The target is the cytochrome b5 heme-binding domain of nitrate reductase [NADPH] from Aspergillus niger. Its site is a largely helical surface mixing hydrophobic, polar and acidic side chains, and the binder is an 81-residue minibinder.

Target sequence: NRIIDLQEFKKNSSDEKPWFIVNGEVYDGTAFLEGHPGGAQSIISSAGIDVSEEFLAIHTQTAKAMMPDYHIGTMD

Starting design: MSKKEKEIIKKIKKLLDVLLKKYEKEINKAFDEDDEEELERLRKKMAYRIMFMLYLDGDEPEFEDVLELVKEGVKEAKERR

Modelled complex:
């Protein structure tokens, strides 16, 4: 499990590495870039941001079960 | 409307409540300045964020449907001012 500081998080939050944060954990949204043309723009718009509040507002057990596949580390 | 569509609309409205609060200062500034270009940018920004969160839940709504709901929510926020 990697520990990721803010500087590394922002460096890896580009169109090519769309990282995002949920509840202090960092995820890689790259898989969405290839399979979802509209999803690519939505992921790019969310790159480098903390979406914890959005995630808590709506996400199901299905989304929570899927998220480990994208996990890269923990924010410092 | 199907049960699935109703569930998606509920998710959109919950997300929009969160996002309108998050961008409240920017939205209010754009209204104060009559900056329609900035309002359009903010509406699209929120709609894309909602699309992303719905994709994570396995939903694939149409962007224009989401954007329409965002436009309605921003209009209602203006009317409450």
């Amino acid at each position: 499990n990697r520990i990721i500081d803010l500087q590394e998080f922002k460096k890896n939050s580009s169109d090519e590495k769309p990282w995002f944060i949920v509840n202090g954990e960092v995820y890689d949204g790259t898989a969405f870039l290839e399979g979802h043309p509209g999803g690519a723009q939505s992921i790019i718009s969310s790159a480098g941001i903390d979406v914890s509040e959005e995630f808590l507002a709506i996400h199901t057990q299905t989304a929570k079960a899927m998220m480990p596949d994208y996990h890269i580390g923990t924010m410092d | 409307m199907s049960k699935k569509e109703k569930e998606i609309i509920k998710k959109i409205k919950k997300l929009l409540d969160v996002l309108l609060k998050k961008y409240e200062k920017e939205i209010n500034k754009a209204f104060d300045e009559d900056d329609e270009e900035e309002l359009e940018r903010l509406r699209k920004k929120m709609a894309y964020r909602i699309m992303f969160m719905l994709y994570l839940d396995g939903d694939e709504p149409e962007f224009e449907d989401v954007l329409e709901l965002v436009k309605e929510g921003v209009k209602e926020a203006k009317e409450r001012r």

All structures and outcomes here are computed predictions, untested by experiment. Every mutation is made in the binder, and each trial is built on and compared with the best design so far, initially the starting design.

Problem: Give me a call on L15M+K22D: keep, cut, or indifferent?

Solution: Cut; predicted binding worsens. Binder Leu15 lies against target Glu54 and Ile58, and binder Lys22 forms a salt bridge with that glutamate. The variant cannot be placed reliably. Aspartate may repel Glu54, though neither mutation is tested alone.

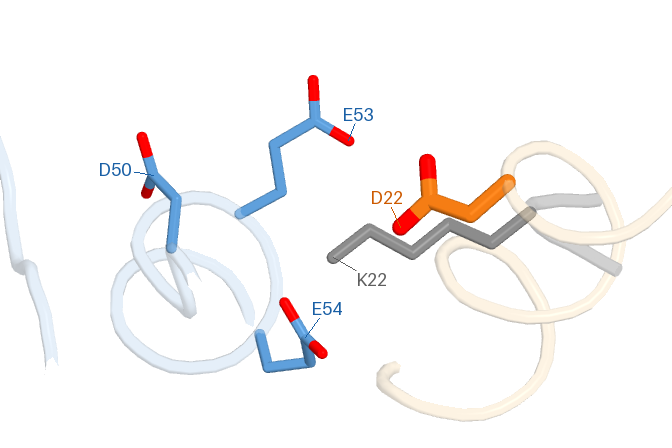
K22D near target Asp50, Glu53 and Glu54, with the old side chain gray, the new orange and target residues blue. Each close-up shows one of several predicted models, with close polar atoms joined by dashes; the text goes by what most predictions agree on, which may be fewer bonds.

Problem: Is predicted binding preserved, improved, or reduced following K45M?

Solution: Greatly improved in the prediction, so it carries forward. Lys45, in the binder's second helix, has no steady contact, and methionine only grazes target Ser45. However, binder Arg49 gains hydrogen bonds to that serine while leaving target Ile49, and binder Phe52 reaches target Phe32. The uncharged side chain may let the helix settle more snugly.

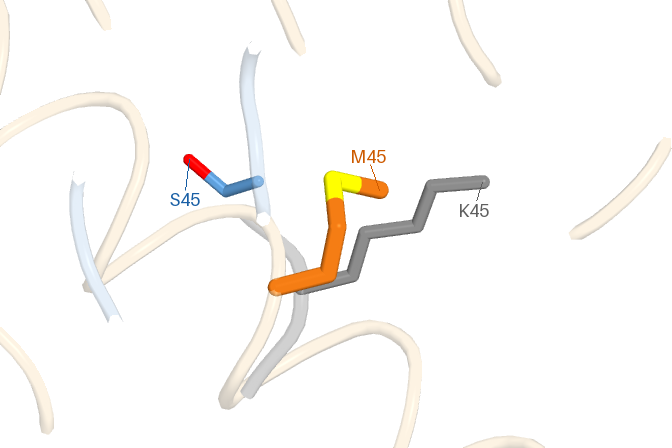
K45M beside target Ser45.

Problem: Would F52N be a gain or a loss?

Solution: A predicted loss. Binder Phe52 nestles among target Phe20, Phe32, Ser42, Ile43 and Ser46. Asparagine hydrogen-bonds to Ser46, but binder Arg49 loses its own bond there, and both aromatic contacts disappear. This pocket seems to favor a ring over a small amide.

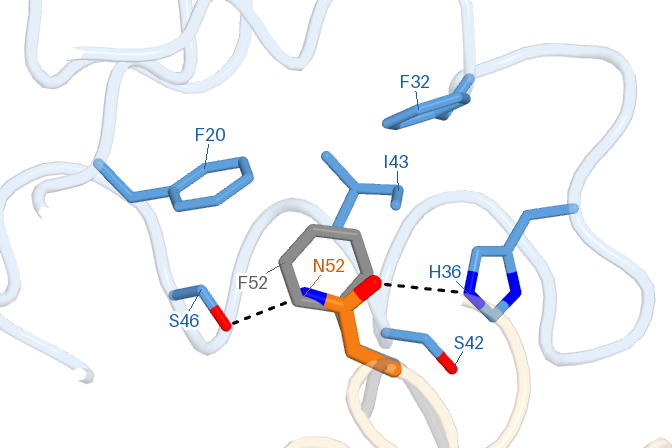
F52N among target Phe20, Phe32, Ser42, Ile43 and Ser46.

Problem: Your call on M53F+Y55F+L56F: keep, cut, or indifferent?

Solution: Cut; modelled binding worsens sharply. Binder Phe53 adds target Phe55 and Ile58, binder residue 55 trades target His36 for Phe32, and binder Phe56 leaves Phe32 for target Phe20, Ala63 and Tyr70. Despite the new contacts, three neighboring phenylalanines may fit poorly together.

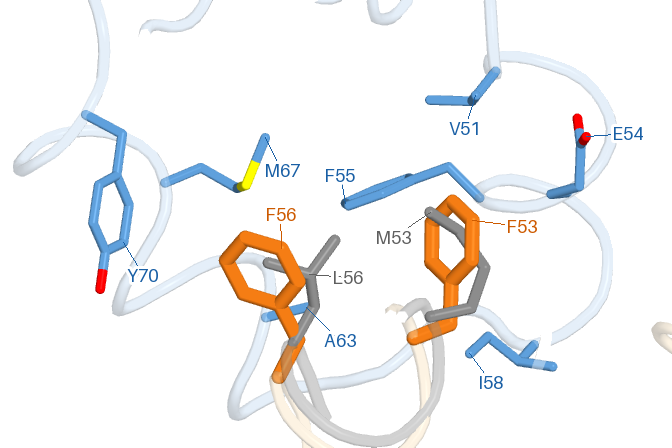
L56F and M53F near target Val51, Phe55, Ile58, Ala63 and Tyr70.

Problem: Does Y48Q+D57Y preserve, improve, or reduce predicted binding?

Solution: It reduces predicted binding greatly. Binder Gln48 gains a hydrogen bond to the backbone of target Ser42, but binder Tyr57 drops aspartate's hydrogen bonds to target Thr60. Binder Arg49's bonds to target Ser45 also go, suggesting a net cost in polar anchoring.

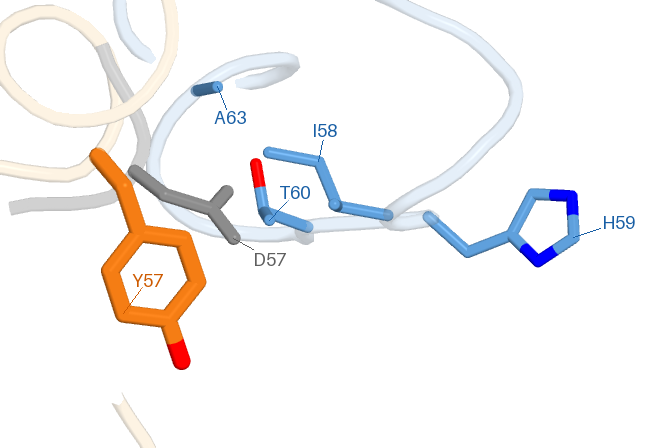
D57Y near target Ile58, His59 and Thr60.

Problem: Is L19D+Y48L a gain or a loss?

Solution: A large predicted loss, with no dependable binding pose. Binder Leu19 rests against target Glu54, where aspartate could bring repulsion. Binder Tyr48 covers target Gln41 and Ser42 with a ring that leucine lacks. Either change could be responsible.

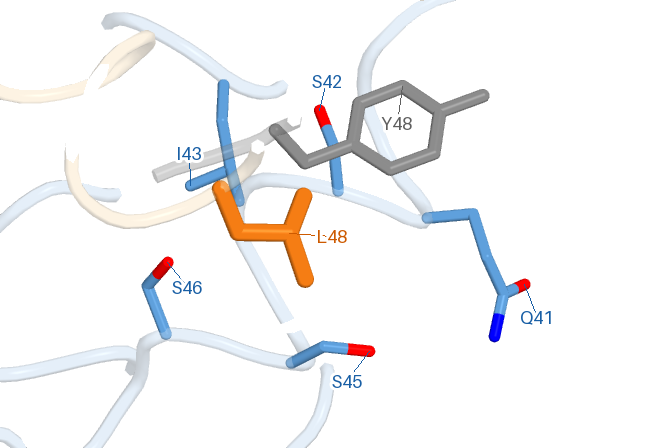
Y48L near target Gln41 and Ser42.

Problem: Keep, cut, or indifferent for L15F+K22I+L56H?

Solution: Cut; computed binding falls steeply and the pose is uncertain. Isoleucine cannot replace binder Lys22's salt bridge to target Glu54. Binder residue 15 grows bulkier beside target Ile58, and histidine brings polarity where binder Leu56 meets target Phe32, Met66 and Met67.

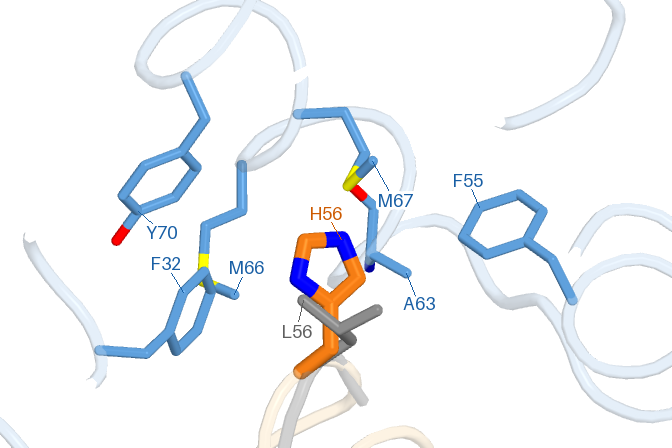
L56H, laid onto the earlier design's pose, near target Phe32, Met66 and Met67.

Problem: Following K14I+L56F+E60Q, is predicted binding preserved, improved, or reduced?

Solution: Improved in the prediction, and all three carry forward. Binder Ile14 touches target Ala57 as well as Ile58. Binder Phe56 keeps target Phe32 and Met67, exchanging Met66 for Phe55 and His59. Binder Gln60, in a loop, rests on target Pro37. Better nonpolar packing is plausible, but the credit is shared, and L56F also appears in an earlier losing combination.

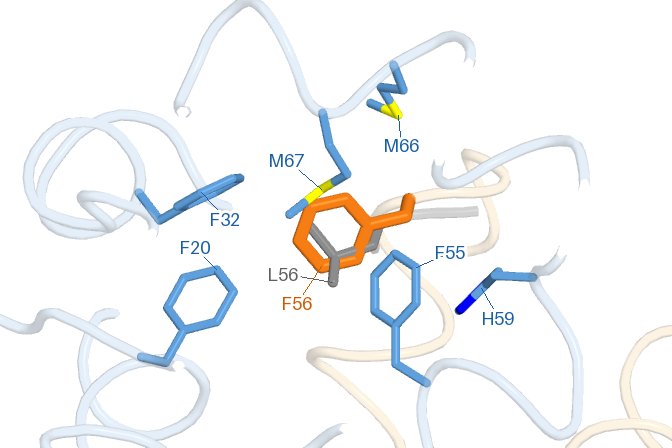
L56F among target Phe32, Phe55, His59 and Met67.

Problem: Would V18E+L19A+F52H bring a gain or a loss?

Solution: A heavy predicted loss, without a trustworthy pose. Glutamate replaces binder Val18 beside target Glu53 and Glu54, probably inviting repulsion. Alanine shortens binder Leu19, and histidine makes the ring in binder Phe52's pocket smaller and more polar.

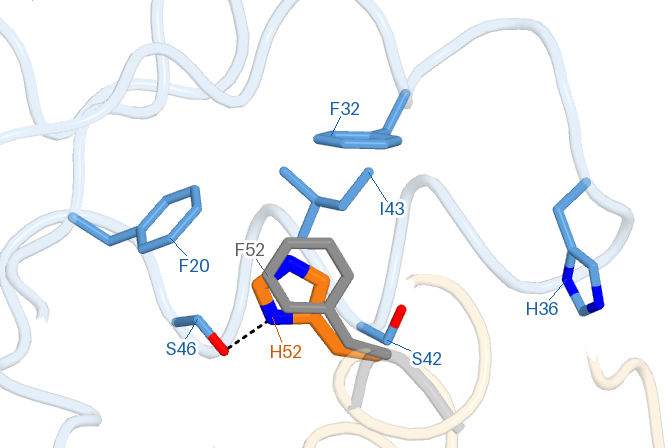
F52H among target Phe20, Phe32 and Ile43.

Problem: Give me a call on K29E+K44E: keep, cut, or indifferent?

Solution: Keep both; predicted binding improves. These binder positions, one in each of the first two helices, have no steady target contact before or after. The charge reversals might help the binder's own fold, but the contacts offer no explanation.

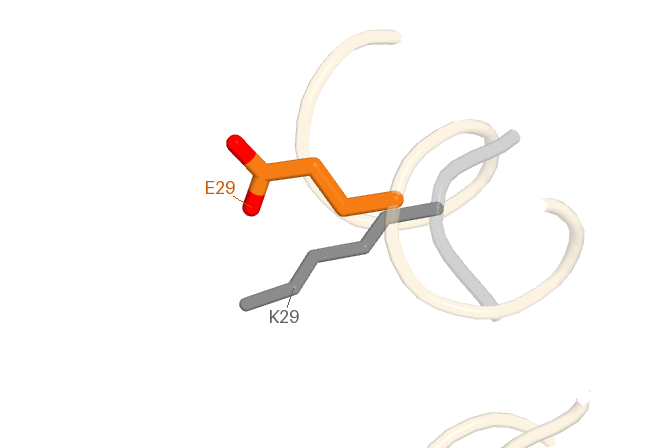
K29E, with no target residue close enough to draw.

Problem: Is predicted binding preserved, improved, or reduced by M53F+Q60E?

Solution: Much reduced in the prediction. Binder residue 53 still touches target Val51, Glu54 and Phe55, but its backbone hydrogen bond to target His59 disappears, as do the contacts of binder Phe56 and Asp57 with that histidine. Binder residue 60 gives up a faint touch on target Pro37.

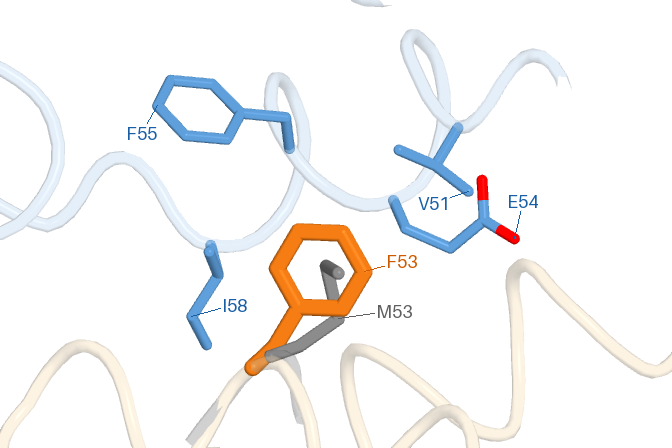
M53F near target Val51, Glu54 and Phe55.

Problem: Would M53F alone be a gain or a loss?

Solution: A large predicted loss, so this mutation suffices to do the damage. The ring adds target Ile58, yet binder residues 53, 56 and 57 again lose target His59. Flexible methionine apparently fits where a rigid ring shifts the end of the helix.

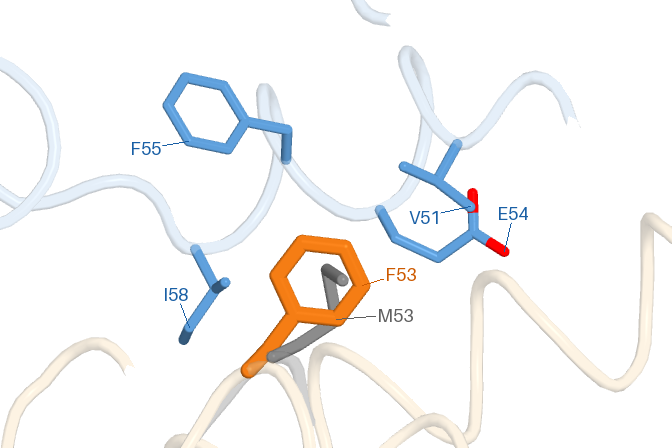
M53F beside target Val51, Glu54, Phe55 and Ile58.

Problem: What about I27L+D34E: keep, cut, or indifferent?

Solution: Indifferent; predicted binding is about flat, and neither carries forward. Both are conservative swaps at binder positions without steady target contact. Binder Gln60 sits more firmly on target Pro37, to no evident benefit.

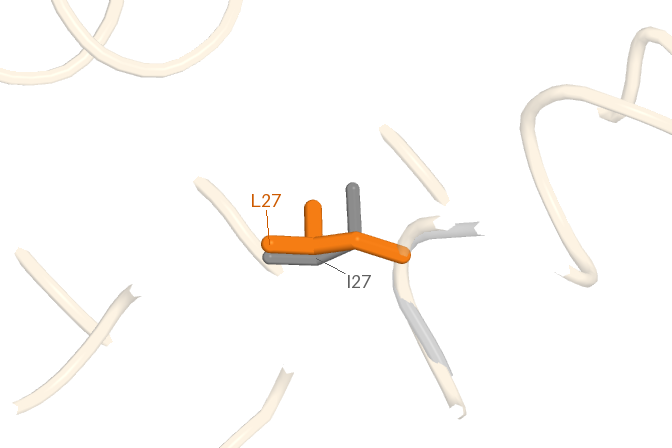
I27L, with no target residue in range.

Problem: Does Y48R+M53F+F56L leave predicted binding preserved, improved, or reduced?

Solution: Strongly reduced in the prediction. Binder Arg48 adds target Ser45, but binder Arg49 loses its hydrogen bonds there. Binder Leu56 retains only target Phe32, and residue 53's bond to target His59 goes. Since M53F is costly alone, the other two are hard to judge.

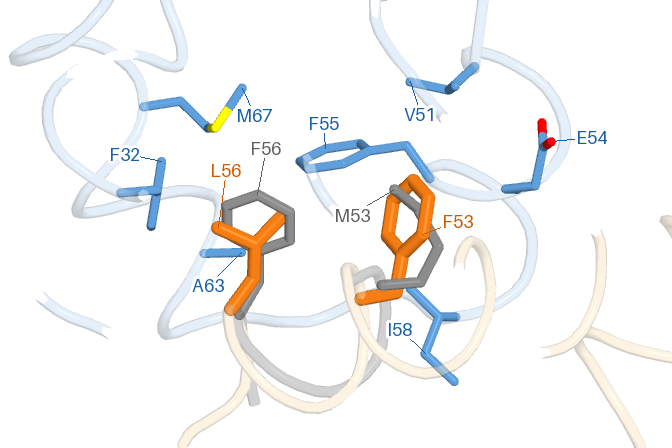
M53F and F56L near target Phe32, Val51, Phe55 and Met67.

Problem: Is R43K+M46L a gain or a loss?

Solution: A predicted loss. Neither position in the binder's second helix steadily contacts the target. Binder Lys22 gains a salt bridge to target Glu53, while binder Arg49's backbone loses its bond to target Ser45, so any effect looks indirect.

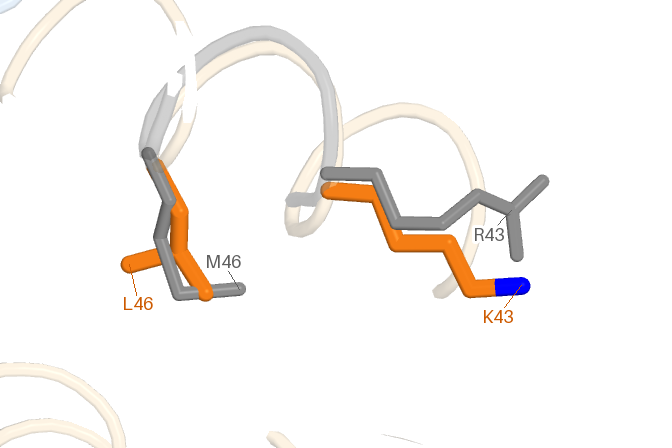
R43K and M46L, with no target residue nearby.

Problem: Your call on Y48F+R49G: keep, cut, or indifferent?

Solution: Cut; predicted binding drops sharply, and no reliable pose emerges. Binder residue 48 loses only a hydroxyl, but binder Arg49 loses the side chain that reaches target Ser45, Ser46, Val51 and Glu54. Glycine also tends to weaken helices, making R49G the likelier cause.

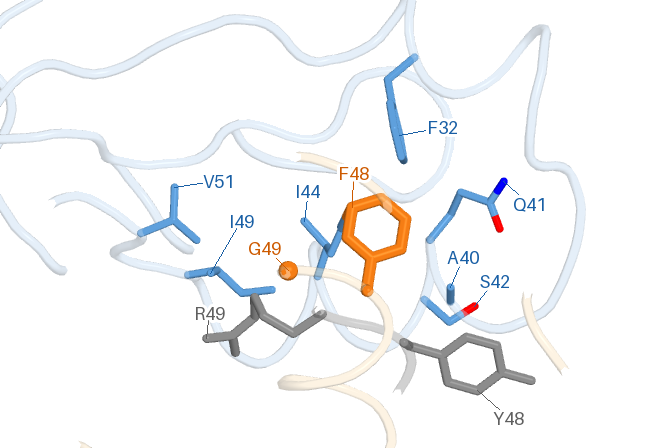
Y48F and R49G near target Gln41, Ser42 and Val51.

Problem: Is predicted binding preserved, improved, or reduced following K22R+M53I+Y55R?

Solution: Greatly reduced in the prediction. Both new binder arginines keep their predecessors' contacts, residue 22 with target Asp50 and Glu54, and residue 55 with target Phe32 and His36. Binder Ile53 gains target Ile58 but loses the His59 bond, as phenylalanine does. Its branched shape may fit poorly, though it is not tested alone.

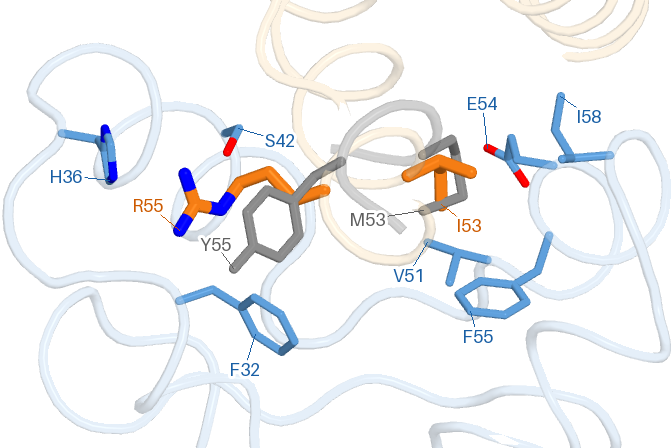
M53I and Y55R near target Phe32, His36, Val51 and Ile58.

Problem: Would M46L alone be a gain or a loss?

Solution: A predicted loss, which could account for its earlier result alongside R43K. Neither side chain at binder position 46 steadily touches the target, so contacts leave this unexplained.

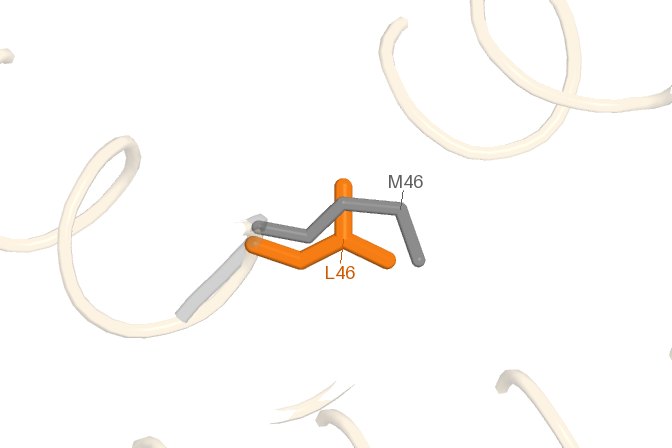
M46L, with no target residue close enough to show.

Problem: Give me a call on K22R+Y23F+F52I: keep, cut, or indifferent?

Solution: Cut; modelled binding worsens greatly, and the pose is uncertain. Binder residue 22 stays positive, and binder Tyr23 only brushes target Ile49. Suspicion falls on removing binder Phe52's ring from beside target Phe20 and Phe32, although F52I is not isolated.

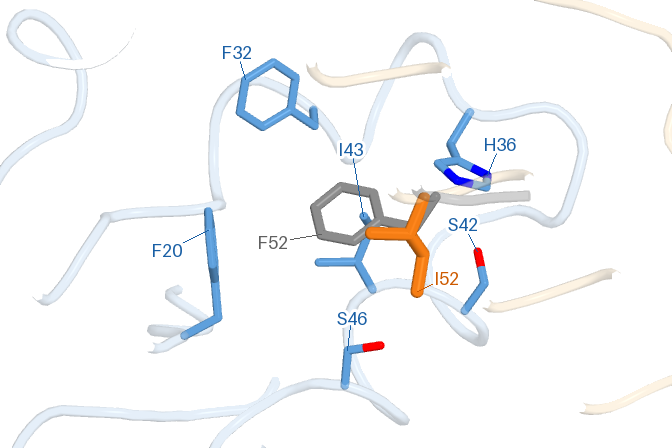
F52I among target Phe20, Phe32 and Ile43.

The best design overall carries K14I+K29E+K44E+K45M+L56F+E60Q. It is predicted to bind far better than the start, with a confidently modelled interface.

Final design: MSKKEKEIIKKIKILLDVLLKKYEKEINEAFDEDDEEELERLREMMAYRIMFMLYFDGDQPEFEDVLELVKEGVKEAKERR

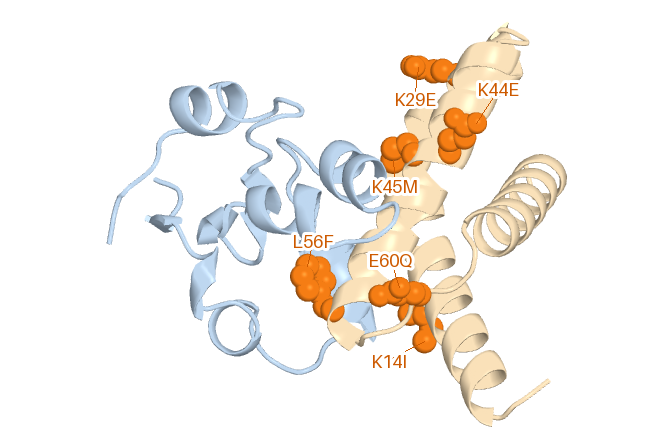
The final complex, target pale blue and binder pale orange, with side chains that differ from the start as orange spheres.

What does this target want? The predictions favor a nonpolar center on the binder's second helix: Phe52 against target Phe20, Phe32 and Ile43, flexible Met53 against target Val51 and Phe55, and, with less certain credit, Phe56 beside target His59 and Met67. Binder Tyr48 and Tyr55 flank this center, and Met45 is preferred to lysine.

They also favor binder Lys22 and Arg49 pairing with target Glu54, Arg49 hydrogen-bonding to target Ser45 and Ser46, and binder Asp57 bonding to target His59. On the first helix, nonpolar Ile14, Leu15, Val18 and Leu19 cover the target from Glu53 to Ile58.

In the binder, the predictions argue against replacing Phe52, putting phenylalanine at 53 or leucine at 46, and, from combined mutations only, removing Arg49 or placing acids opposite target Glu53 and Glu54.